# Side-chain replacements in a minibinder against an MmcQ/YjbR family protein

The target is an MmcQ/YjbR family DNA-binding protein from Hyphomicrobiales.

Target sequence: MMKSRRRPEVPKTVLARLRKACLALPETREEQAWTGTRWRIRKETFAHVLMIADGWPPAYARVAGTDGPACVLTFQSLGPRVDPETFSRAPYFRPLWRPDIVGRILDSDVDCADIAKLLTASYCLLAPKKLVEAVRAGQAADHKTRSQRKKRQ

Starting binder sequence: QVRLTAEEARLLRDVLKTGEAGPLARLDPASKERVRRAFIQVVRRAIRKGKISARLDDLAIQVMNALDEQ

The predicted pose of the binder on its target:
Amino acid sequence: MMKSRRRPEVPKTVLARLRKACLALPETREEQAWTGTRWRIRKETFAHVLMIADGWPPAYARVAGTDGPACVLTFQSLGPRVDPETFSRAPYFRPLWRPDIVGRILDSDVDCADIAKLLTASYCLLAPKKLVEAVRAGQAADHKTRSQRKKRQ
Amino acid sequence: QVRLTAEEARLLRDVLKTGEAGPLARLDPASKERVRRAFIQVVRRAIRKGKISARLDDLAIQVMNALDEQ
């Protein structure tokens, strides 16, 4: 009669940062996964955060090379094709059950801006083209807009 | 290039139909490796056909966890 034990949860500050970055992307849905939290666009998962603890989940513990406790984020990336050395070394790891998926061990000093870039790139690999263009248009608007056009008389 | 035995193929089909990955944990290591390779191809094919879903995503992780137990 083994009942579930309390597992460490993803730290609330990490989850809040990931949520902010993911929900800034249009039409993103947040779901509780079988463990941890995932973010989806249409039928695709572009981000999933979970804890490894006491060697569980075993598939993650094996590919991340740790029994935990560790907070890990998985996402889609072409990084392994472009820069295989970086994405085969800590803090990155390669889950094997999907092509073009990358895992990253998150620590307390993870750079929010770096993570947001990775998550936006993951989203753009999976989202419909119109949504990708909307994301890119929003980034361009952040660089400044000129004053209104007026008067051409 | 690994072929599944008839029993391994039947078990994998049942897992895909029912979503119950637990029986895979009892396979011997060689069978687990063959089934892992076959299942990865199922996922890759579904991605190429645009048929990935939340159900298949969850199942893929459960399958990998069952195959990596012990």

All structures and binding effects described here are computed predictions, not experimental findings.

## Trial 1: Asp58 to Gln

Relative to the starting design, which is the first baseline, replacing binder Asp58 with Gln is predicted to weaken binding. Asp58, in helix 4, forms a salt bridge with target Arg38. The variant has no reliable bound pose, plausibly because a neutral amide cannot reproduce that charge pairing. Asp58 stays.

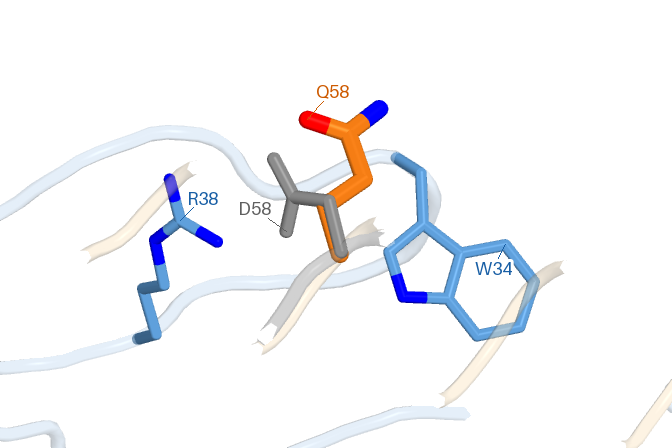
Asp58 to Gln is overlaid on the baseline pose, with the old side chain gray, the new one orange, and target Trp34 and Arg38 blue. In every panel, a dashed line is a polar contact in that particular model; the discussion ignores those that don't recur across predictions.

## Trial 2: Ile40 to Met

In terms of predicted binding, Ile40 to Met is neither a clear gain nor a clear loss. Binder Ile40, in helix 3, only grazes target Leu96 and Trp97. The longer Met rests against Trp97, but the closer contact brings no evident benefit, and the baseline is unchanged.

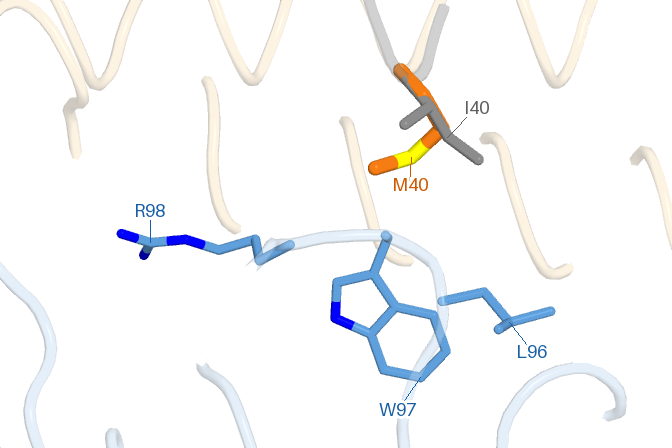
Ile40 to Met is shown with target Leu96, Trp97 and Arg98.

## Trial 3: Ile40 to Ala and Ala54 to Leu

Introduced together, Ile40 to Ala and Ala54 to Leu produce a loss in predicted binding. Both original residues make only glancing contacts: Ile40 with target Leu96 and Trp97, and Ala54, in helix 4, with target Arg38, Arg40 and Lys43. The variant cannot be placed confidently and is dropped. Leu may crowd that basic patch, but the two effects cannot be separated.

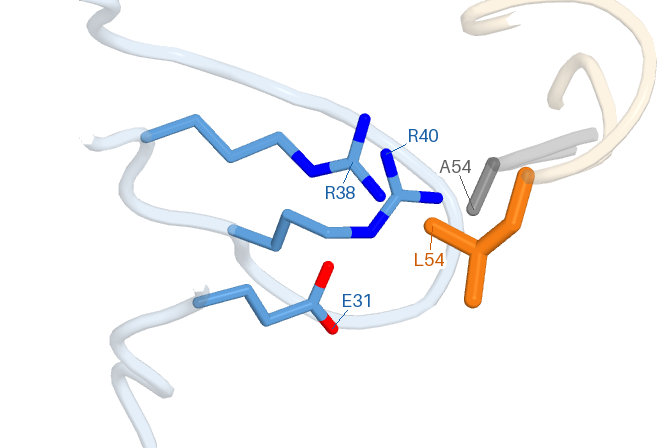
Ala54 to Leu is overlaid on the baseline pose beside target Glu31, Arg38 and Arg40.

## Trial 4: Asp57 to Thr

By the model's reckoning, the Asp57 to Thr variant is a weaker binder than the baseline. Binder Asp57, in helix 4, forms salt bridges with target Arg40 and Arg98 and a hydrogen bond to target Thr45. Thr can form hydrogen bonds but carries no charge, which may explain why the variant's pose is uncertain. Asp57 is retained.

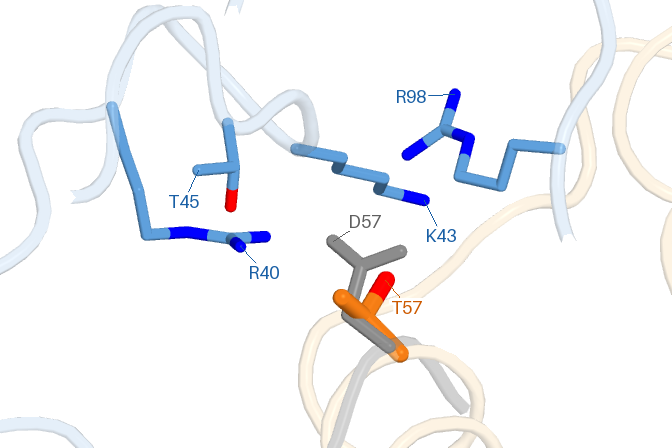
Asp57 to Thr is overlaid on the baseline pose among target Arg40, Lys43, Thr45 and Arg98.

## Trial 5: Ile47 to Leu

According to the structural model, Ile47 to Leu leaves binding essentially unaffected. Binder Ile47, in helix 3, lies against target Pro99. Leu keeps that contact and also reaches target Asp100, suggesting that either hydrophobic shape fits here. The baseline keeps Ile.

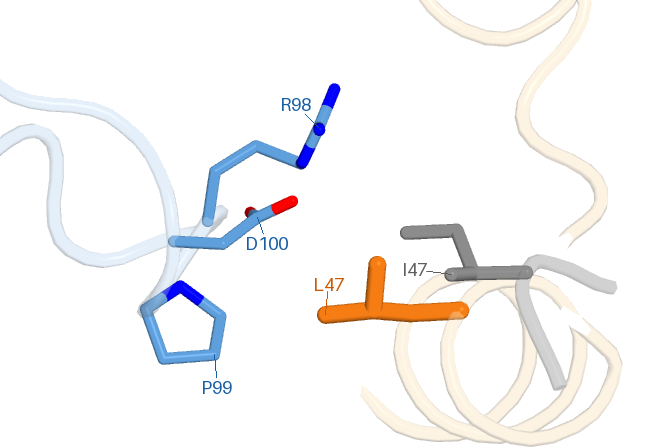
Ile47 to Leu is shown with target Arg98, Pro99 and Asp100.

## Trial 6: Ile52 to Tyr and Asp58 to His

The combination of Ile52 to Tyr and Asp58 to His is computed to be destabilizing for binding. Ile52, in a binder loop, contacts target Glu44 and Arg98, while Asp58 pairs with target Arg38. No dependable pose emerges for the variant. Losing the acid could suffice, as trial 1 suggests, so the effect of Tyr is unknown. Neither replacement is kept.

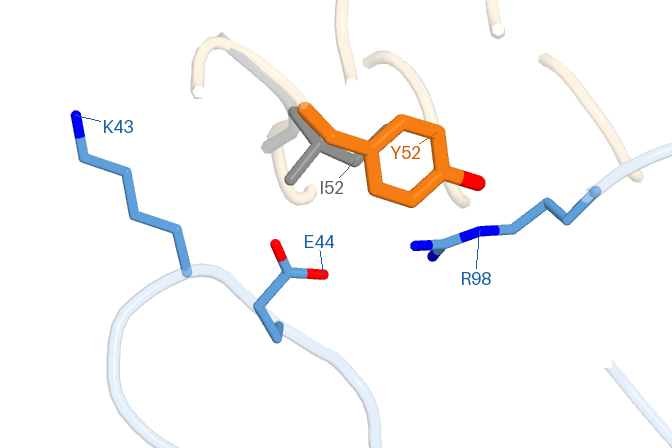
Ile52 to Tyr is overlaid on the baseline pose near target Lys43, Glu44 and Arg98.

## Trial 7: Arg44 to Ser

Relative to the baseline, the Arg44 to Ser variant is expected to bind about the same. Binder Arg44, in helix 3, leans on target Pro99, which the short Ser hardly reaches. That contact therefore seems to contribute little. The baseline stands.

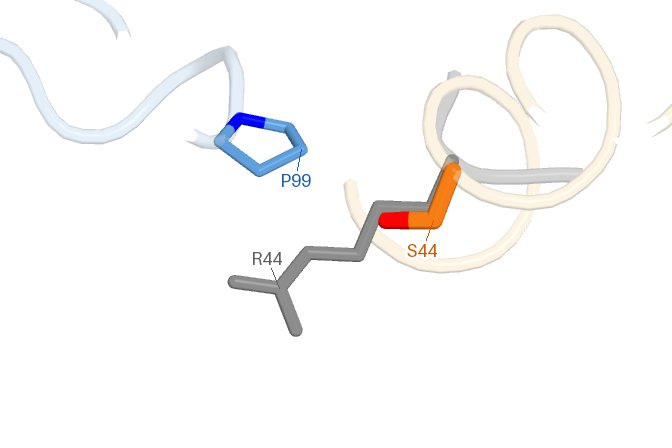
Arg44 to Ser is shown with target Pro99.

## Trial 8: Asp58 to Tyr and Met64 to Ile

In terms of predicted binding, Asp58 to Tyr with Met64 to Ile is a step backward. The pair removes the acid facing target Arg38 and reshapes the helix 4 side chain that rests on target Trp97. Either change could account for the lack of a well-defined complex, and both are discarded.

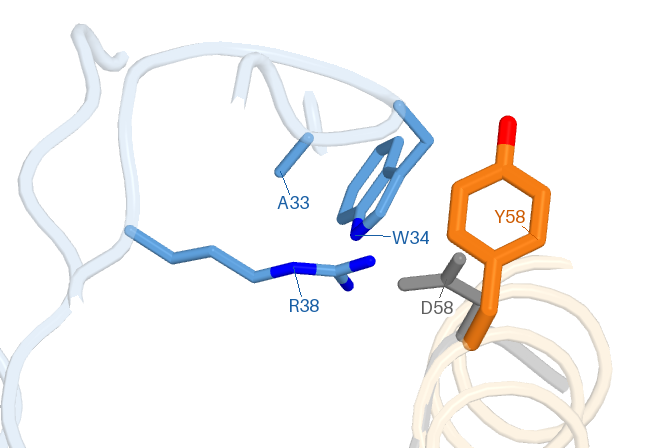
Asp58 to Tyr is overlaid on the baseline pose beside target Ala33, Trp34 and Arg38.

## Trial 9: Asp68 to Met

Introduced into the baseline, Asp68 to Met produces a large gain in predicted binding. Binder Asp68, in helix 4, contacts Pro58 and Ala59 of a target helix and forms a salt bridge with its Arg62. Met gives up the salt bridge and packs against all three, suggesting that this patch rewards nonpolar coverage over charge pairing.

Elsewhere, binder Asp58 gains a hydrogen bond to the backbone of target Trp34, binder Asn65 gains contact with target Pro57, and binder Arg36 no longer sits near the like-charged target Arg62. These shifts may also help. The variant becomes the baseline.

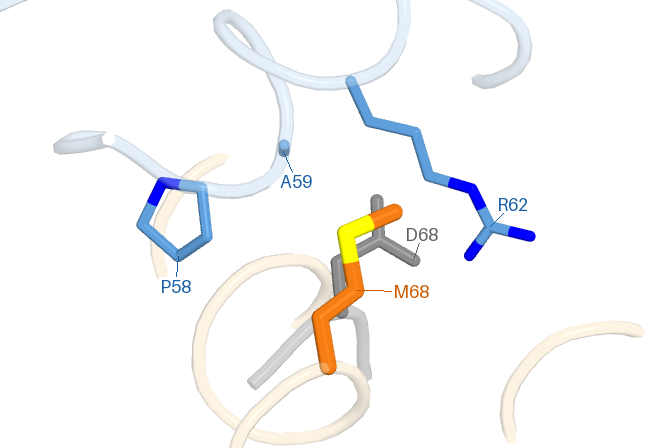
Asp68 to Met is shown with target Pro58, Ala59 and Arg62.

## Trial 10: Ile47 to Glu

By the model's reckoning, Ile47 to Glu gives a weaker binder. In this baseline, Ile47 touches target Pro99 and Asp100. Glu keeps both contacts and adds a salt bridge to target Arg98, while binder Ala54 gains contact with target Arg40. However, the new carboxylate lies close to that of Asp100, and repulsion may outweigh the additions. Ile47 stays.

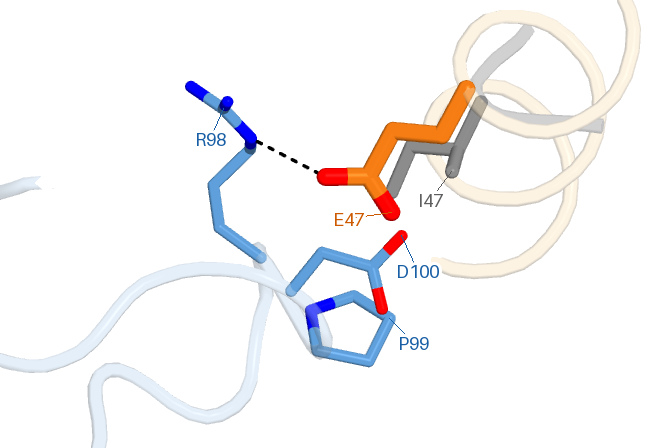
Ile47 to Glu is shown with target Arg98, Pro99 and Asp100.

## Trial 11: Asp57 to Gln

According to the structural model, Asp57 to Gln sharply decreases binding. Binder Asp57 pairs with target Arg98 in the baseline, whereas the variant has no trustworthy pose and is dropped. Both Thr and Gln fall short here, which suggests that polarity cannot substitute for negative charge.

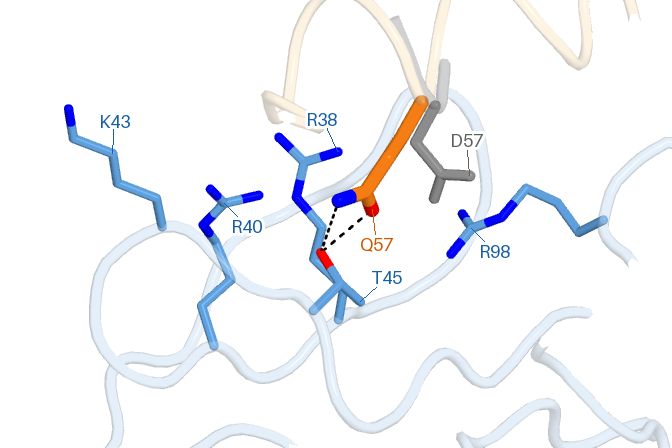
Asp57 to Gln is shown with target Arg38, Arg40, Lys43, Thr45 and Arg98.

## Trial 12: Asn65 to Gln

The computed verdict on Asn65 to Gln is that it strongly destabilizes binding. Binder Asn65, in helix 4, sits against target Pro57 and Pro58 and hydrogen-bonds to the backbone of target Ala59. Gln carries the same amide one carbon farther out, perhaps too far for this close fit. The variant's placement is unresolved, and Asn remains.

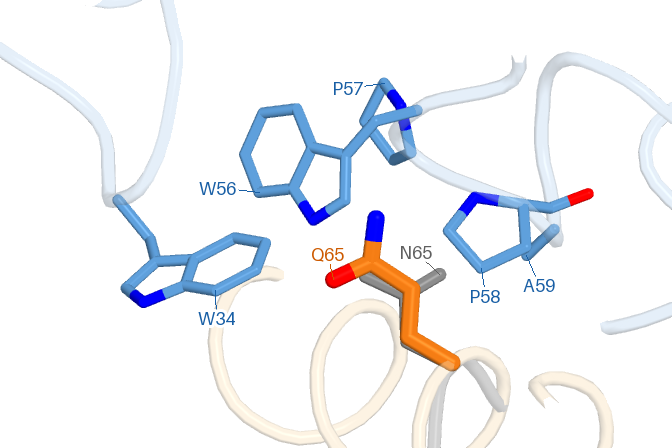
Asn65 to Gln is overlaid on the baseline pose with target Trp34, Trp56, Pro57, Pro58 and Ala59.

## Trial 13: Ala54 to Ile and Met64 to Glu

Relative to the baseline, Ala54 to Ile with Met64 to Glu is predicted to bind far worse. Binder Ala54 skims target Glu31, Arg38 and Arg40, and binder Met64 covers target Trp97. Added bulk at the first site or a charge against the aromatic ring at the second could explain why no convincing pose appears. Neither is carried forward.

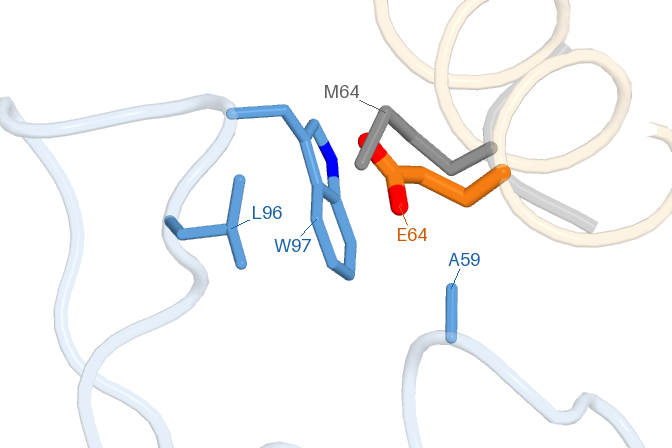
Met64 to Glu is overlaid on the baseline pose near target Ala59, Leu96 and Trp97.

## Trial 14: Ile40 to Val and Asp58 to Lys

In terms of predicted binding, Ile40 to Val with Asp58 to Lys is a large step backward. Binder Ile40 now rests on target Trp97, and binder Asp58 engages target Trp34 and Arg38. The variant's pose is indeterminate. Charge reversal beside Arg38 is a likely cause, although the shorter Val may contribute. The baseline is unchanged.

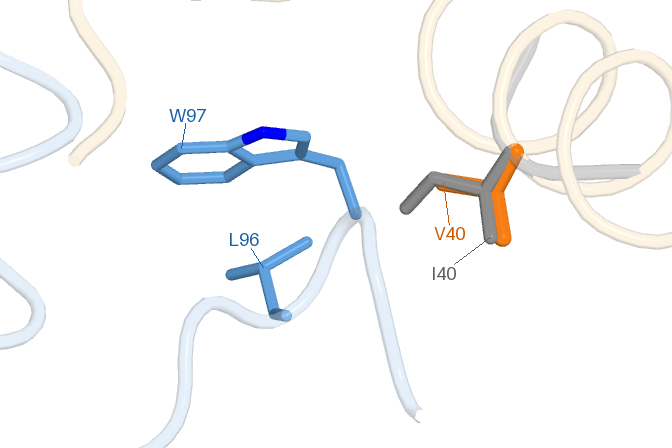
Ile40 to Val is overlaid on the baseline pose beside target Leu96 and Trp97.

## Trial 15: Met64 to Ile

Introduced alone, Met64 to Ile produces a large loss in predicted binding. Binder Met64 lies against target Trp97, but the Ile variant cannot be positioned reliably. Hydrophobicity alone seems insufficient, since the shorter, branched Ile may not fit the indole ring as flexible Met does. Met64 is retained.

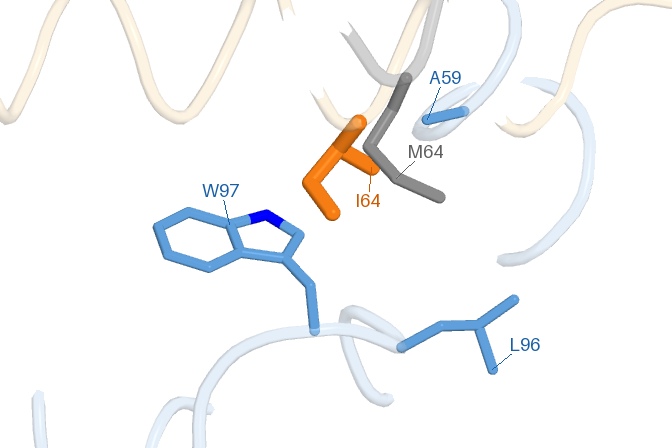
Met64 to Ile is shown with target Ala59, Leu96 and Trp97.

## Trial 16: Ala54 to Lys

By the model's reckoning, the Ala54 to Lys variant is a much weaker binder. Ala54 only brushes target Glu31, Arg38 and Arg40, yet with Lys the model settles on no clear pose. A long cation may crowd the site or repel the two arginines, so a light contact need not mean a tolerant position. Ala54 stays.

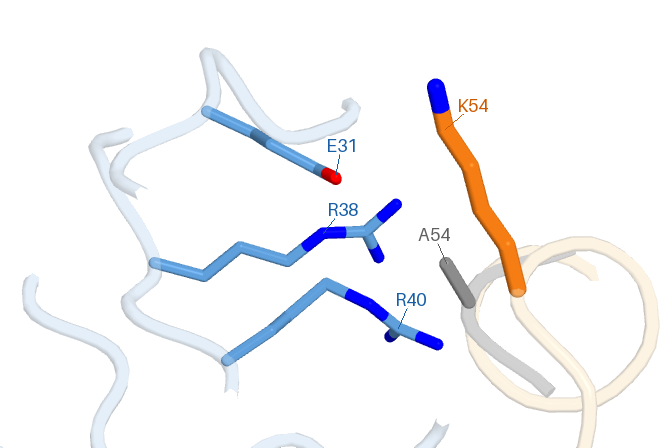
Ala54 to Lys is shown with target Glu31, Arg38 and Arg40.

## Trial 17: Ile52 to Met

According to the structural model, Ile52 to Met greatly increases binding. Both side chains pack against target Arg98 from the binder loop, and binder Asn65 loses its contact with target Pro57, so the contacts do not explain the gain. Unbranched Met may simply lie more comfortably along the arginine. The variant becomes the baseline.

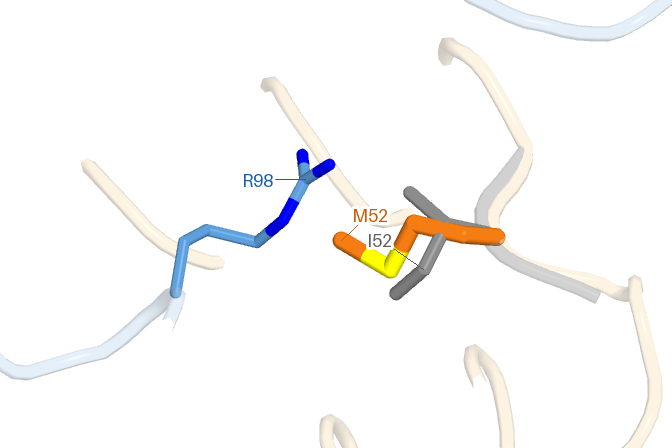
Ile52 to Met is shown with target Arg98.

## Trial 18: Asn65 to Ser and Met68 to Leu

Together, Asn65 to Ser and Met68 to Leu are computed to be stabilizing for binding. The smaller Ser preserves the contact with target Pro58 and the hydrogen bond to the backbone of target Ala59. Leu remains against target Pro58 and Arg62 but no longer covers Ala59. Binder Ile61 gains contact with target Pro57, while binder Gln62 loses a hydrogen bond to target Trp34. Shorter side chains may let helix 4 seat more closely, but neither replacement can be credited alone. Both are kept.

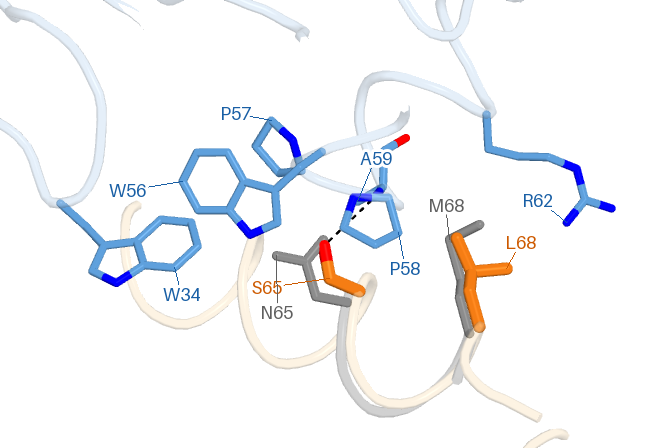
Asn65 to Ser and Met68 to Leu are shown with target Trp34, Trp56, Pro57, Pro58, Ala59 and Arg62.

## Final design: Ile52 to Met, Asn65 to Ser and Asp68 to Leu

The trial 18 variant is the best design overall. It is predicted to bind far better than the starting design, and its interface is modelled with confidence.

Final binder sequence: QVRLTAEEARLLRDVLKTGEAGPLARLDPASKERVRRAFIQVVRRAIRKGKMSARLDDLAIQVMSALLEQ

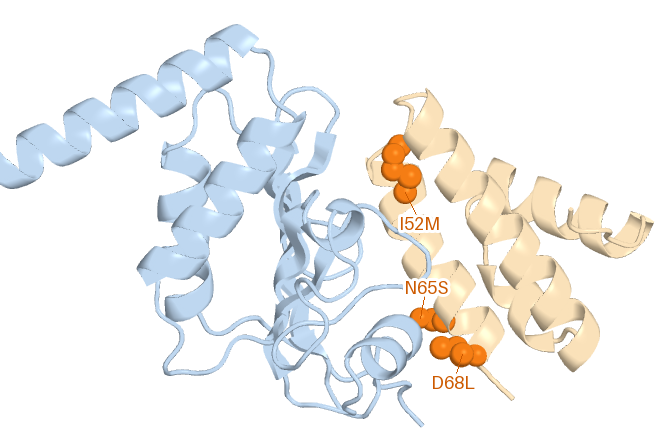
The final complex is shown with the target pale blue, the binder pale orange, and side chains that differ from the start as orange spheres.

## What the predictions favor

Binder helix 4 carries most of the modelled interface. The predictions favor Asp57 and Asp58 opposite target Arg98 and Arg38, respectively, and flexible Met64 against target Trp97. Along the target helix, they favor a short hydrogen-bonding residue, Ser or Asn, at binder position 65 and a nonpolar Leu or Met at 68. In the binder loop, Met52 is preferred over Ile against target Arg98. Binder Ile61 contacts target Trp34, Pro57 and Tyr60 but is untested.

Binder helix 3 appears more tolerant, accepting Met at 40, Ser at 44 or Leu at 47 with little predicted change. The binder changes to avoid, on these predictions, are removal of either charge at 57 and 58, a large or positive side chain at 54, Ile at 64, Gln at 65, and an acid at 47 beside target Asp100.